The target is the OmpA family protein from Helicobacter saguini.

Target sequence: MQEYIRANADFIKEHNIESVVLQGNTDEVGSDEYNMALGHKRALSVRDALVIYGLPKSMFSTISYGTHNPTCLEHTKECHAKNRRTEIVEKSN

Starting binder sequence: SVKLTVTWDELMKLAKKSGKPLSFVKNLSKVEDVALDLLKSASSGSDDGSDDDIDDKIDEALKSLPPDEAEDNKDFLKFIKKAVKKAKASS

Co-folded model of the target and the binder:
Amino acid sequence: MQEYIRANADFIKEHNIESVVLQGNTDEVGSDEYNMALGHKRALSVRDALVIYGLPKSMFSTISYGTHNPTCLEHTKECHAKNRRTEIVEKSN
Amino acid sequence: SVKLTVTWDELMKLAKKSGKPLSFVKNLSKVEDVALDLLKSASSGSDDGSDDDIDDKIDEALKSLPPDEAEDNKDFLKFIKKAVKKAKASS
Repeated sequence: MQEYIRANADFIKEHNIESVVLQGNTDEVGSDEYNMALGHKRALSVRDALVIYGLPKSMFSTISYGTHNPTCLEHTKECHAKNRRTEIVEKSN
Repeated sequence: SVKLTVTWDELMKLAKKSGKPLSFVKNLSKVEDVALDLLKSASSGSDDGSDDDIDDKIDEALKSLPPDEAEDNKDFLKFIKKAVKKAKASS
């Protein structure tokens, strides 16, 4: 099983990525308001994990989509697990 | 553009294996449980919790954390307190 956090940090370093947005996403369980807050907090947790793996904290911005940007639409346990994710997106410029 | 993904379940698994460096992830899960419990109580129309009781539960959660993690979770729990008050006003 790969450590996706380490692999992502290494990828960012190897490709000289200078700035990223961390986009927090949740599954559909719970209220929209709760999931917006949760998505943001989880994005901050991914940021702090990436800092532990050697990335500067200043390169990160965070946003949350809550439940509104699912990658999997089925109502299954496996699909919910896929939606509970933070996406790391390189900023333009 | 580059797009990479970290699932929450994978981060939690890593935190369990790694111990101290990532313990804040496990502590966030505990904070999430407190937040969800407060919101469920407010949404169900149960009025057993006063504003003081909400503050007590938040303070207890923050006390259970190392000081730096308590500070990091303070804004989230302030947001949850506001959300609970809105839910109670709507019920």

All structures and binding effects described here are computed, not measured.

Q: In round 1, what affinity change is expected from mutating the binder's V to N at position 2 and D to K at position 72?

A: None to speak of, so the starting design remains the baseline. In the binder's strand, V2 touches target F11 and I17 and forms a backbone hydrogen bond with target E90, while N2 makes no lasting contact. Position 72 bonds to target K41 through its backbone before and after, which may explain why reversing its charge is tolerated.

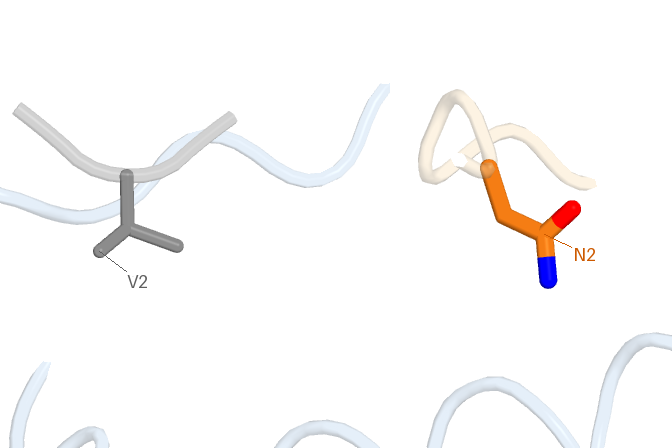
V to N at position 2, with the old binder overlaid on the new pose: old side chain gray, new orange, and no target residues (blue elsewhere) near enough to draw. The close-ups each come from a single predicted structure, whose polar contacts are dashed; the description keeps to bonds found in a majority of the models.

Q: Do V to A at position 2 and L to Y at position 11 make a weaker or stronger partner?

A: Much weaker, by prediction, with no reliable bound structure. Binder L11, in the first helix, rests against target I5 and V46. Since position 2 has tolerated losing its contacts, crowding by tyrosine is the likelier cause.

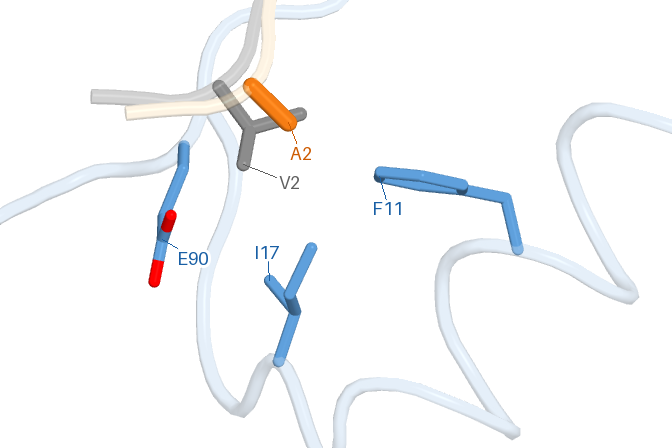
V to A at position 2, with target F11, I17 and E90.

Q: Is the effect of L to D at position 22 and F to Y at position 24 positive, negative or null?

A: Strongly negative for predicted affinity, and the binder's placement becomes uncertain. In the baseline, loop residue L22 covers target A49, while F24, in the second helix, meets target S45, D48, A49 and I52. Adding a charge and a hydroxyl may suit this partly hydrophobic patch poorly.

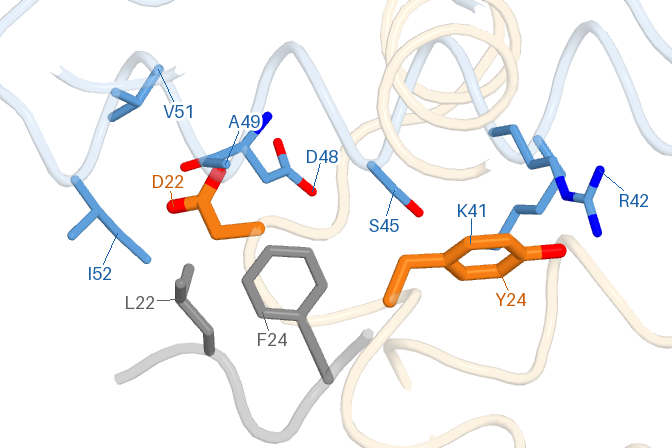
L to D at position 22 and F to Y at position 24, overlaid on the baseline pose, with target S45, D48, A49 and I52.

Q: Are W to S at position 8 and L to K at position 14 good or bad news for binding?

A: Bad news: predicted binding falls sharply, and no dependable complex emerges. Binder W8 lies against target R42, S45 and R84, and binder L14 against target E3, I5 and Y53. Serine removes a broad ring and lysine adds charge, so either could be responsible.

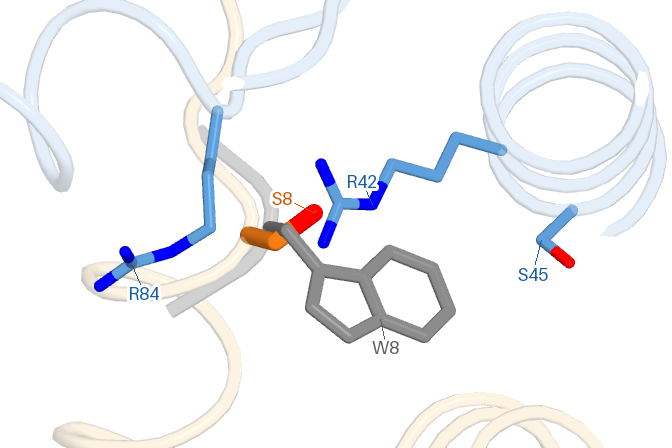
W to S at position 8, with target R42, S45 and R84.

Q: What happens to binding with E to D at position 10 and F to V at position 24?

A: It is predicted to drop steeply, leaving no trustworthy pose. Both side chains shrink, possibly costing position 10 its contact with target Y4 and position 24 its coverage around target A49.

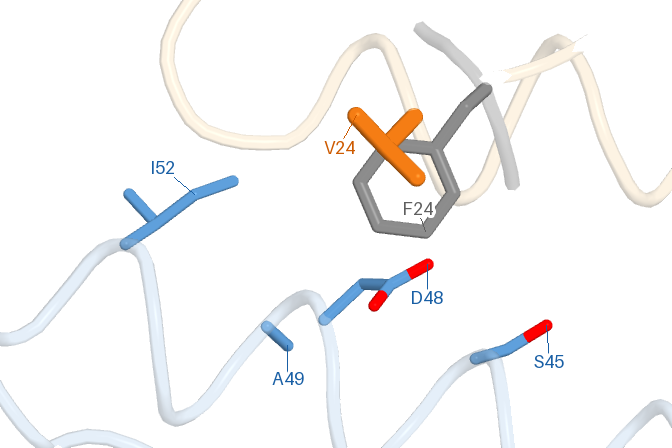
F to V at position 24, with target S45, D48, A49 and I52.

Q: Do E to Y at position 10 and P to F at position 21 reduce affinity?

A: Yes, computed affinity falls greatly. Binder E10 touches target Y4, while loop residue P21 only grazes target I52. The new rings may fit poorly, or the loop may change shape, but the complex is too uncertain to tell.

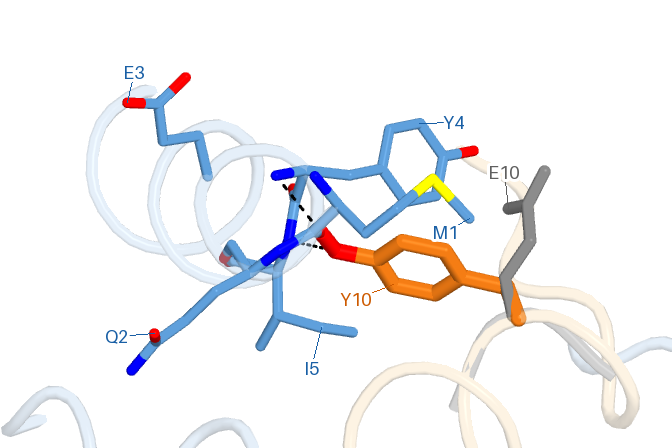
E to Y at position 10, with target E3, Y4 and I5.

Q: In round 7, what affinity change is expected from V to W at position 2 and F to H at position 24?

A: Essentially none. W2 loses the backbone bond to target E90 but extends its packing to target I88 and V89. H24 gives up target A49 and I52 but hydrogen-bonds to the backbone of target S45. Gains and losses may cancel.

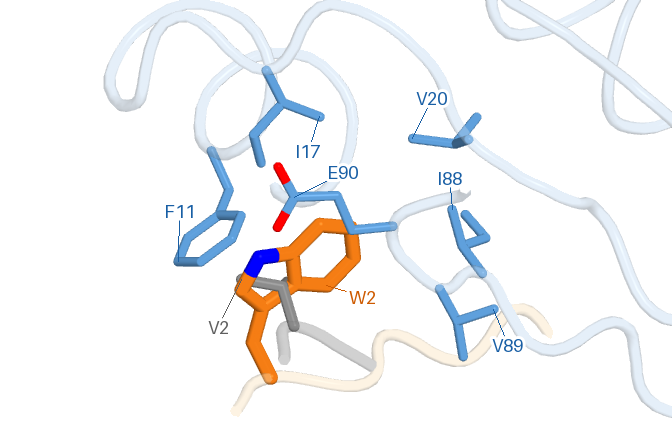
V to W at position 2, with target F11, I17, I88, V89 and E90.

Q: Do K to L at position 13 and F to I at position 76 make a weaker or stronger partner?

A: Far weaker, the prediction suggests, with no credible bound arrangement. Binder K13 has no stable target contact, whereas F76, in the fourth helix, sits on target A37. Branched isoleucine may replace that flat ring poorly, though neither mutation is tested alone.

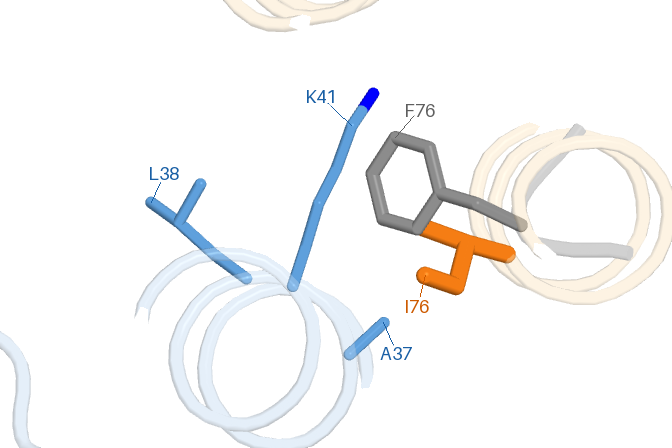
F to I at position 76, with target A37, L38 and K41.

Q: Is the effect of V to Q at position 2 and F to W at position 76 positive, negative or null?

A: About null for modelled affinity. Q2 retains only target F11. W76 keeps target A37, hydrogen-bonds to its backbone and reaches target L38 and K41, suggesting room for a larger aromatic.

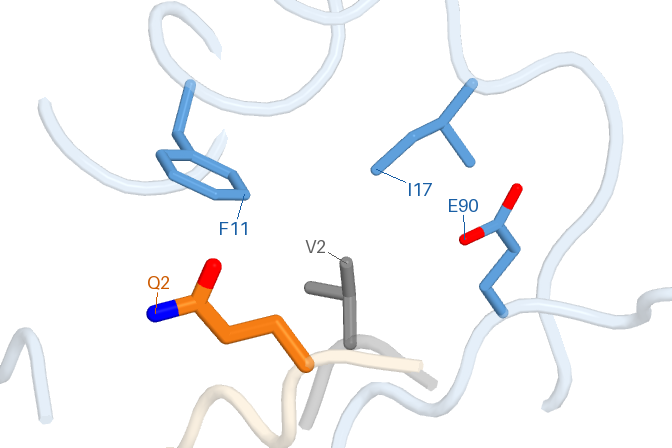
V to Q at position 2, with target F11, I17 and E90.

Q: Are L to E at position 14 and L to F at position 39 good or bad news for binding?

A: Good news: predicted binding rises, and both mutations enter the previously unchanged baseline. Like leucine, E14 touches target E3 and I5, but it adds hydrogen bonds to target Y53 and the backbone of target Y4 and I5. These may outweigh repulsion from target E3. Binder F39 keeps leucine's contact with target Y34, now pairing aromatic rings, and could also contribute.

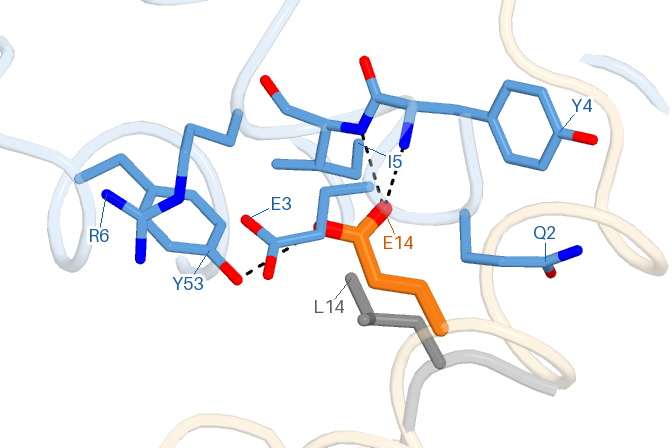
L to E at position 14, with target E3, Y4, I5 and Y53.

Q: What happens to binding with L to Y at position 22 and I to Q at position 80?

A: It is predicted to fall far below the new baseline. Y22 keeps target A49, adds target I52 and Y53, and hydrogen-bonds to the latter. Binder position 80 only brushes target Y34 before and after. These contacts do not explain the loss.

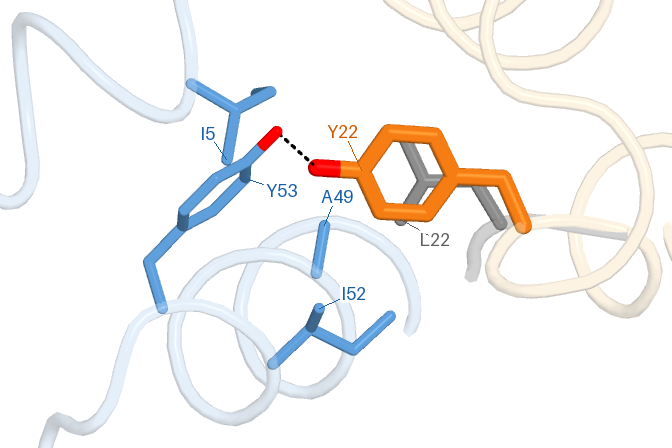
L to Y at position 22, with target A49, I52 and Y53.

Q: Do M to V at position 12 and F to L at position 79 reduce affinity?

A: No, predicted affinity increases greatly, and both join the baseline. Neither residue at position 12 consistently touches the target. In the fourth helix, F79 meets only target A37, while L79 also reaches target E33 and Y34. Binder L36 gains target V29, although binder E14 loses its bond to target Y53. Leucine may let the helices settle better, but V12 could help indirectly.

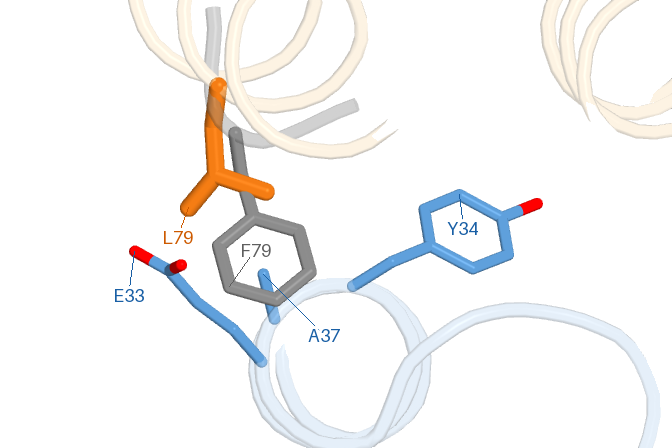
F to L at position 79, with the old binder overlaid on the new pose, beside target E33, Y34 and A37.

Q: In round 13, what affinity change is expected from V to N at position 2 and D to E at position 72?

A: Little or none, so the baseline stays. N2 trades valine's packing and backbone pairing for a hydrogen bond to target E90. E72 keeps the backbone bond to target K41, and its approach to negatively charged target D48 seems tolerated.

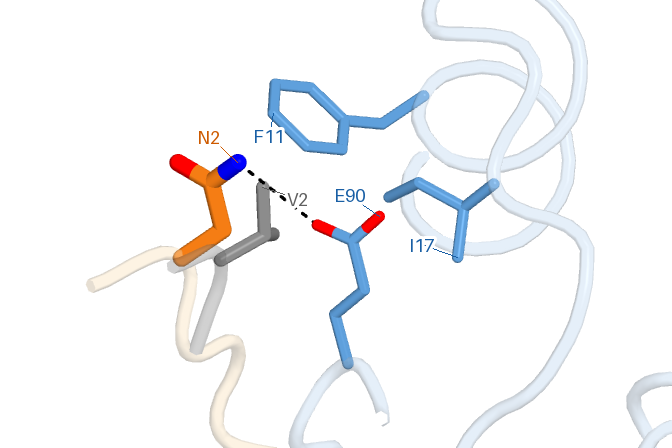
V to N at position 2, with target F11, I17 and E90.

Q: Do S to Y at position 1 and L to V at position 4 make a weaker or stronger partner?

A: Weaker, as modelled. Binder S1 skims target E90, whereas Y1 rests on target V89. In the strand, V4 keeps target N8, F11 and I88 but loses target I12. That contact also disappears harmlessly in rounds 1 and 9, so it is an incomplete explanation.

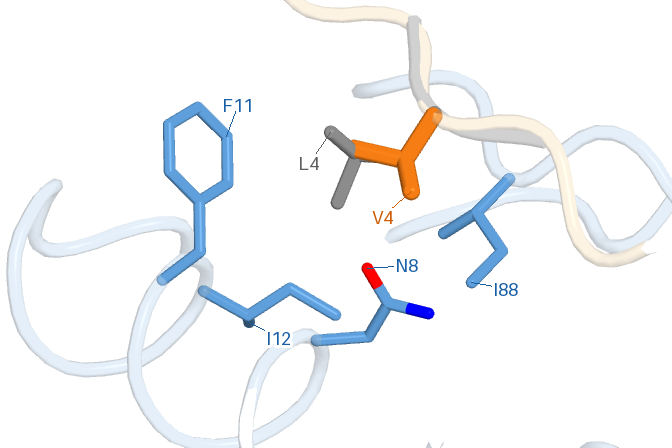
L to V at position 4, with target N8, F11, I12 and I88.

Q: Is the effect of L to Y at position 22 and E to D at position 32 positive, negative or null?

A: Very negative for computed affinity. This time Y22 loses target A49 and finds no regular partner. In the second helix, the shorter D32 still touches target L38, but the salt bridge moves from target R42 to K41. Tyrosine at 22 again accompanies a large loss, making it suspect.

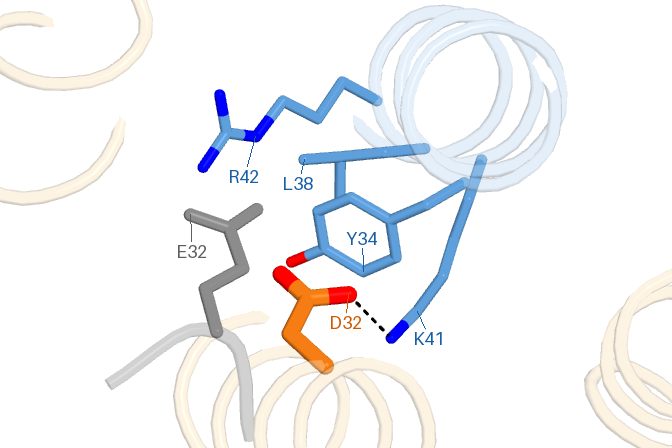
E to D at position 32, with target L38, K41 and R42.

Q: Are E to Q at position 10 and P to K at position 21 good or bad news for binding?

A: Good news: predicted binding improves, and the baseline takes both. Q10 keeps target Y4, preserving glutamate's length without its charge. Where proline grazes target I52, K21 lies along target I52 and Y53, despite positive target R6 nearby. Binder F24 also regains target A49 and I52, so fuller coverage of this patch may be the benefit.

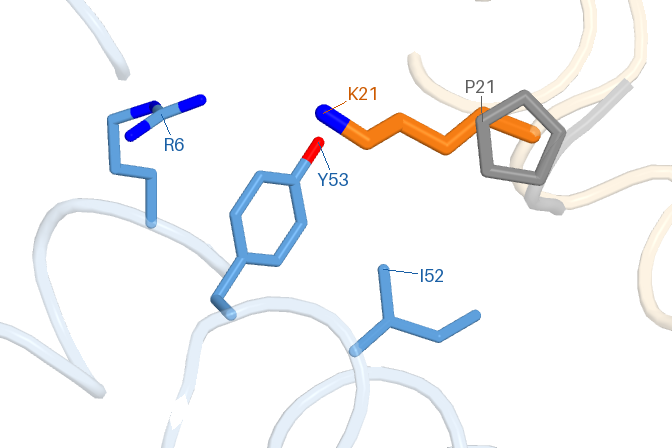
P to K at position 21, with target R6, I52 and Y53.

Q: What happens to binding with V to N at position 2 and K to L at position 3?

A: It is expected to stay put, and the baseline is kept. N2 loses valine's contacts, and L3 gives up lysine's salt bridge to target E87. This end of the binder's strand appears forgiving.

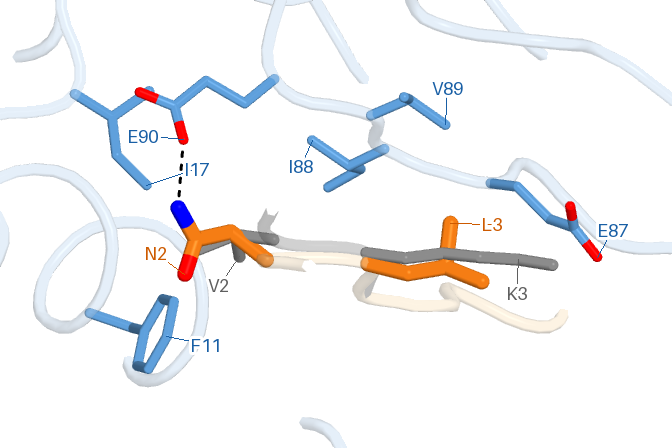
V to N at position 2 and K to L at position 3, with target F11, I17, E87 and E90.

The best design carries the mutations from rounds 10, 12 and 16 and is predicted to bind far better than the start: SVKLTVTWDQLVKEAKKSGKKLSFVKNLSKVEDVALDLFKSASSGSDDGSDDDIDDKIDEALKSLPPDEAEDNKDFLKLIKKAVKKAKASS

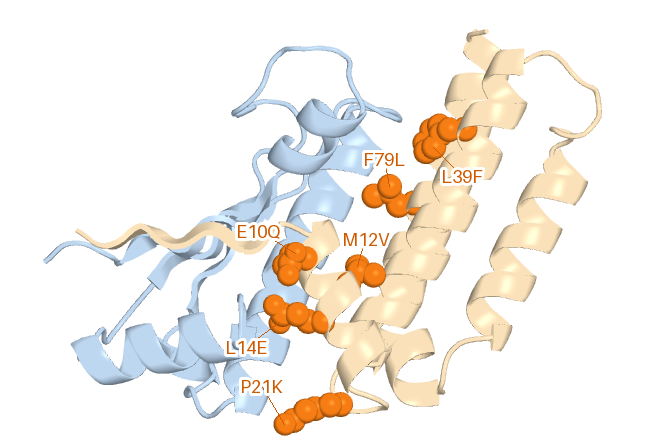
The final complex, with the target pale blue, the binder pale orange and mutated side chains as orange spheres.

The predictions favor a binder strand whose L4 and V6 pair with the backbone of target I88 and T86, followed by a broad ring, W8, against target R42, S45 and R84. They favor polar binder Q10 and E14 near target Y4, and binder K21, L22 and F24 over the hydrophobic patch of target A49, I52 and Y53. Binder F39, L79 and an aromatic at 76 cover the target helix around Y34 and A37, while binder E32 forms a salt bridge with target R42.

Binder positions 2, 3 and 72 look tolerant. Changes to avoid include shrinking L4, W8 or E32, tyrosine at 11, aspartate or tyrosine at 10 or 22, lysine at 14, valine or tyrosine at 24, and isoleucine at 76. Because every mutation comes paired with another, each preference remains an inference.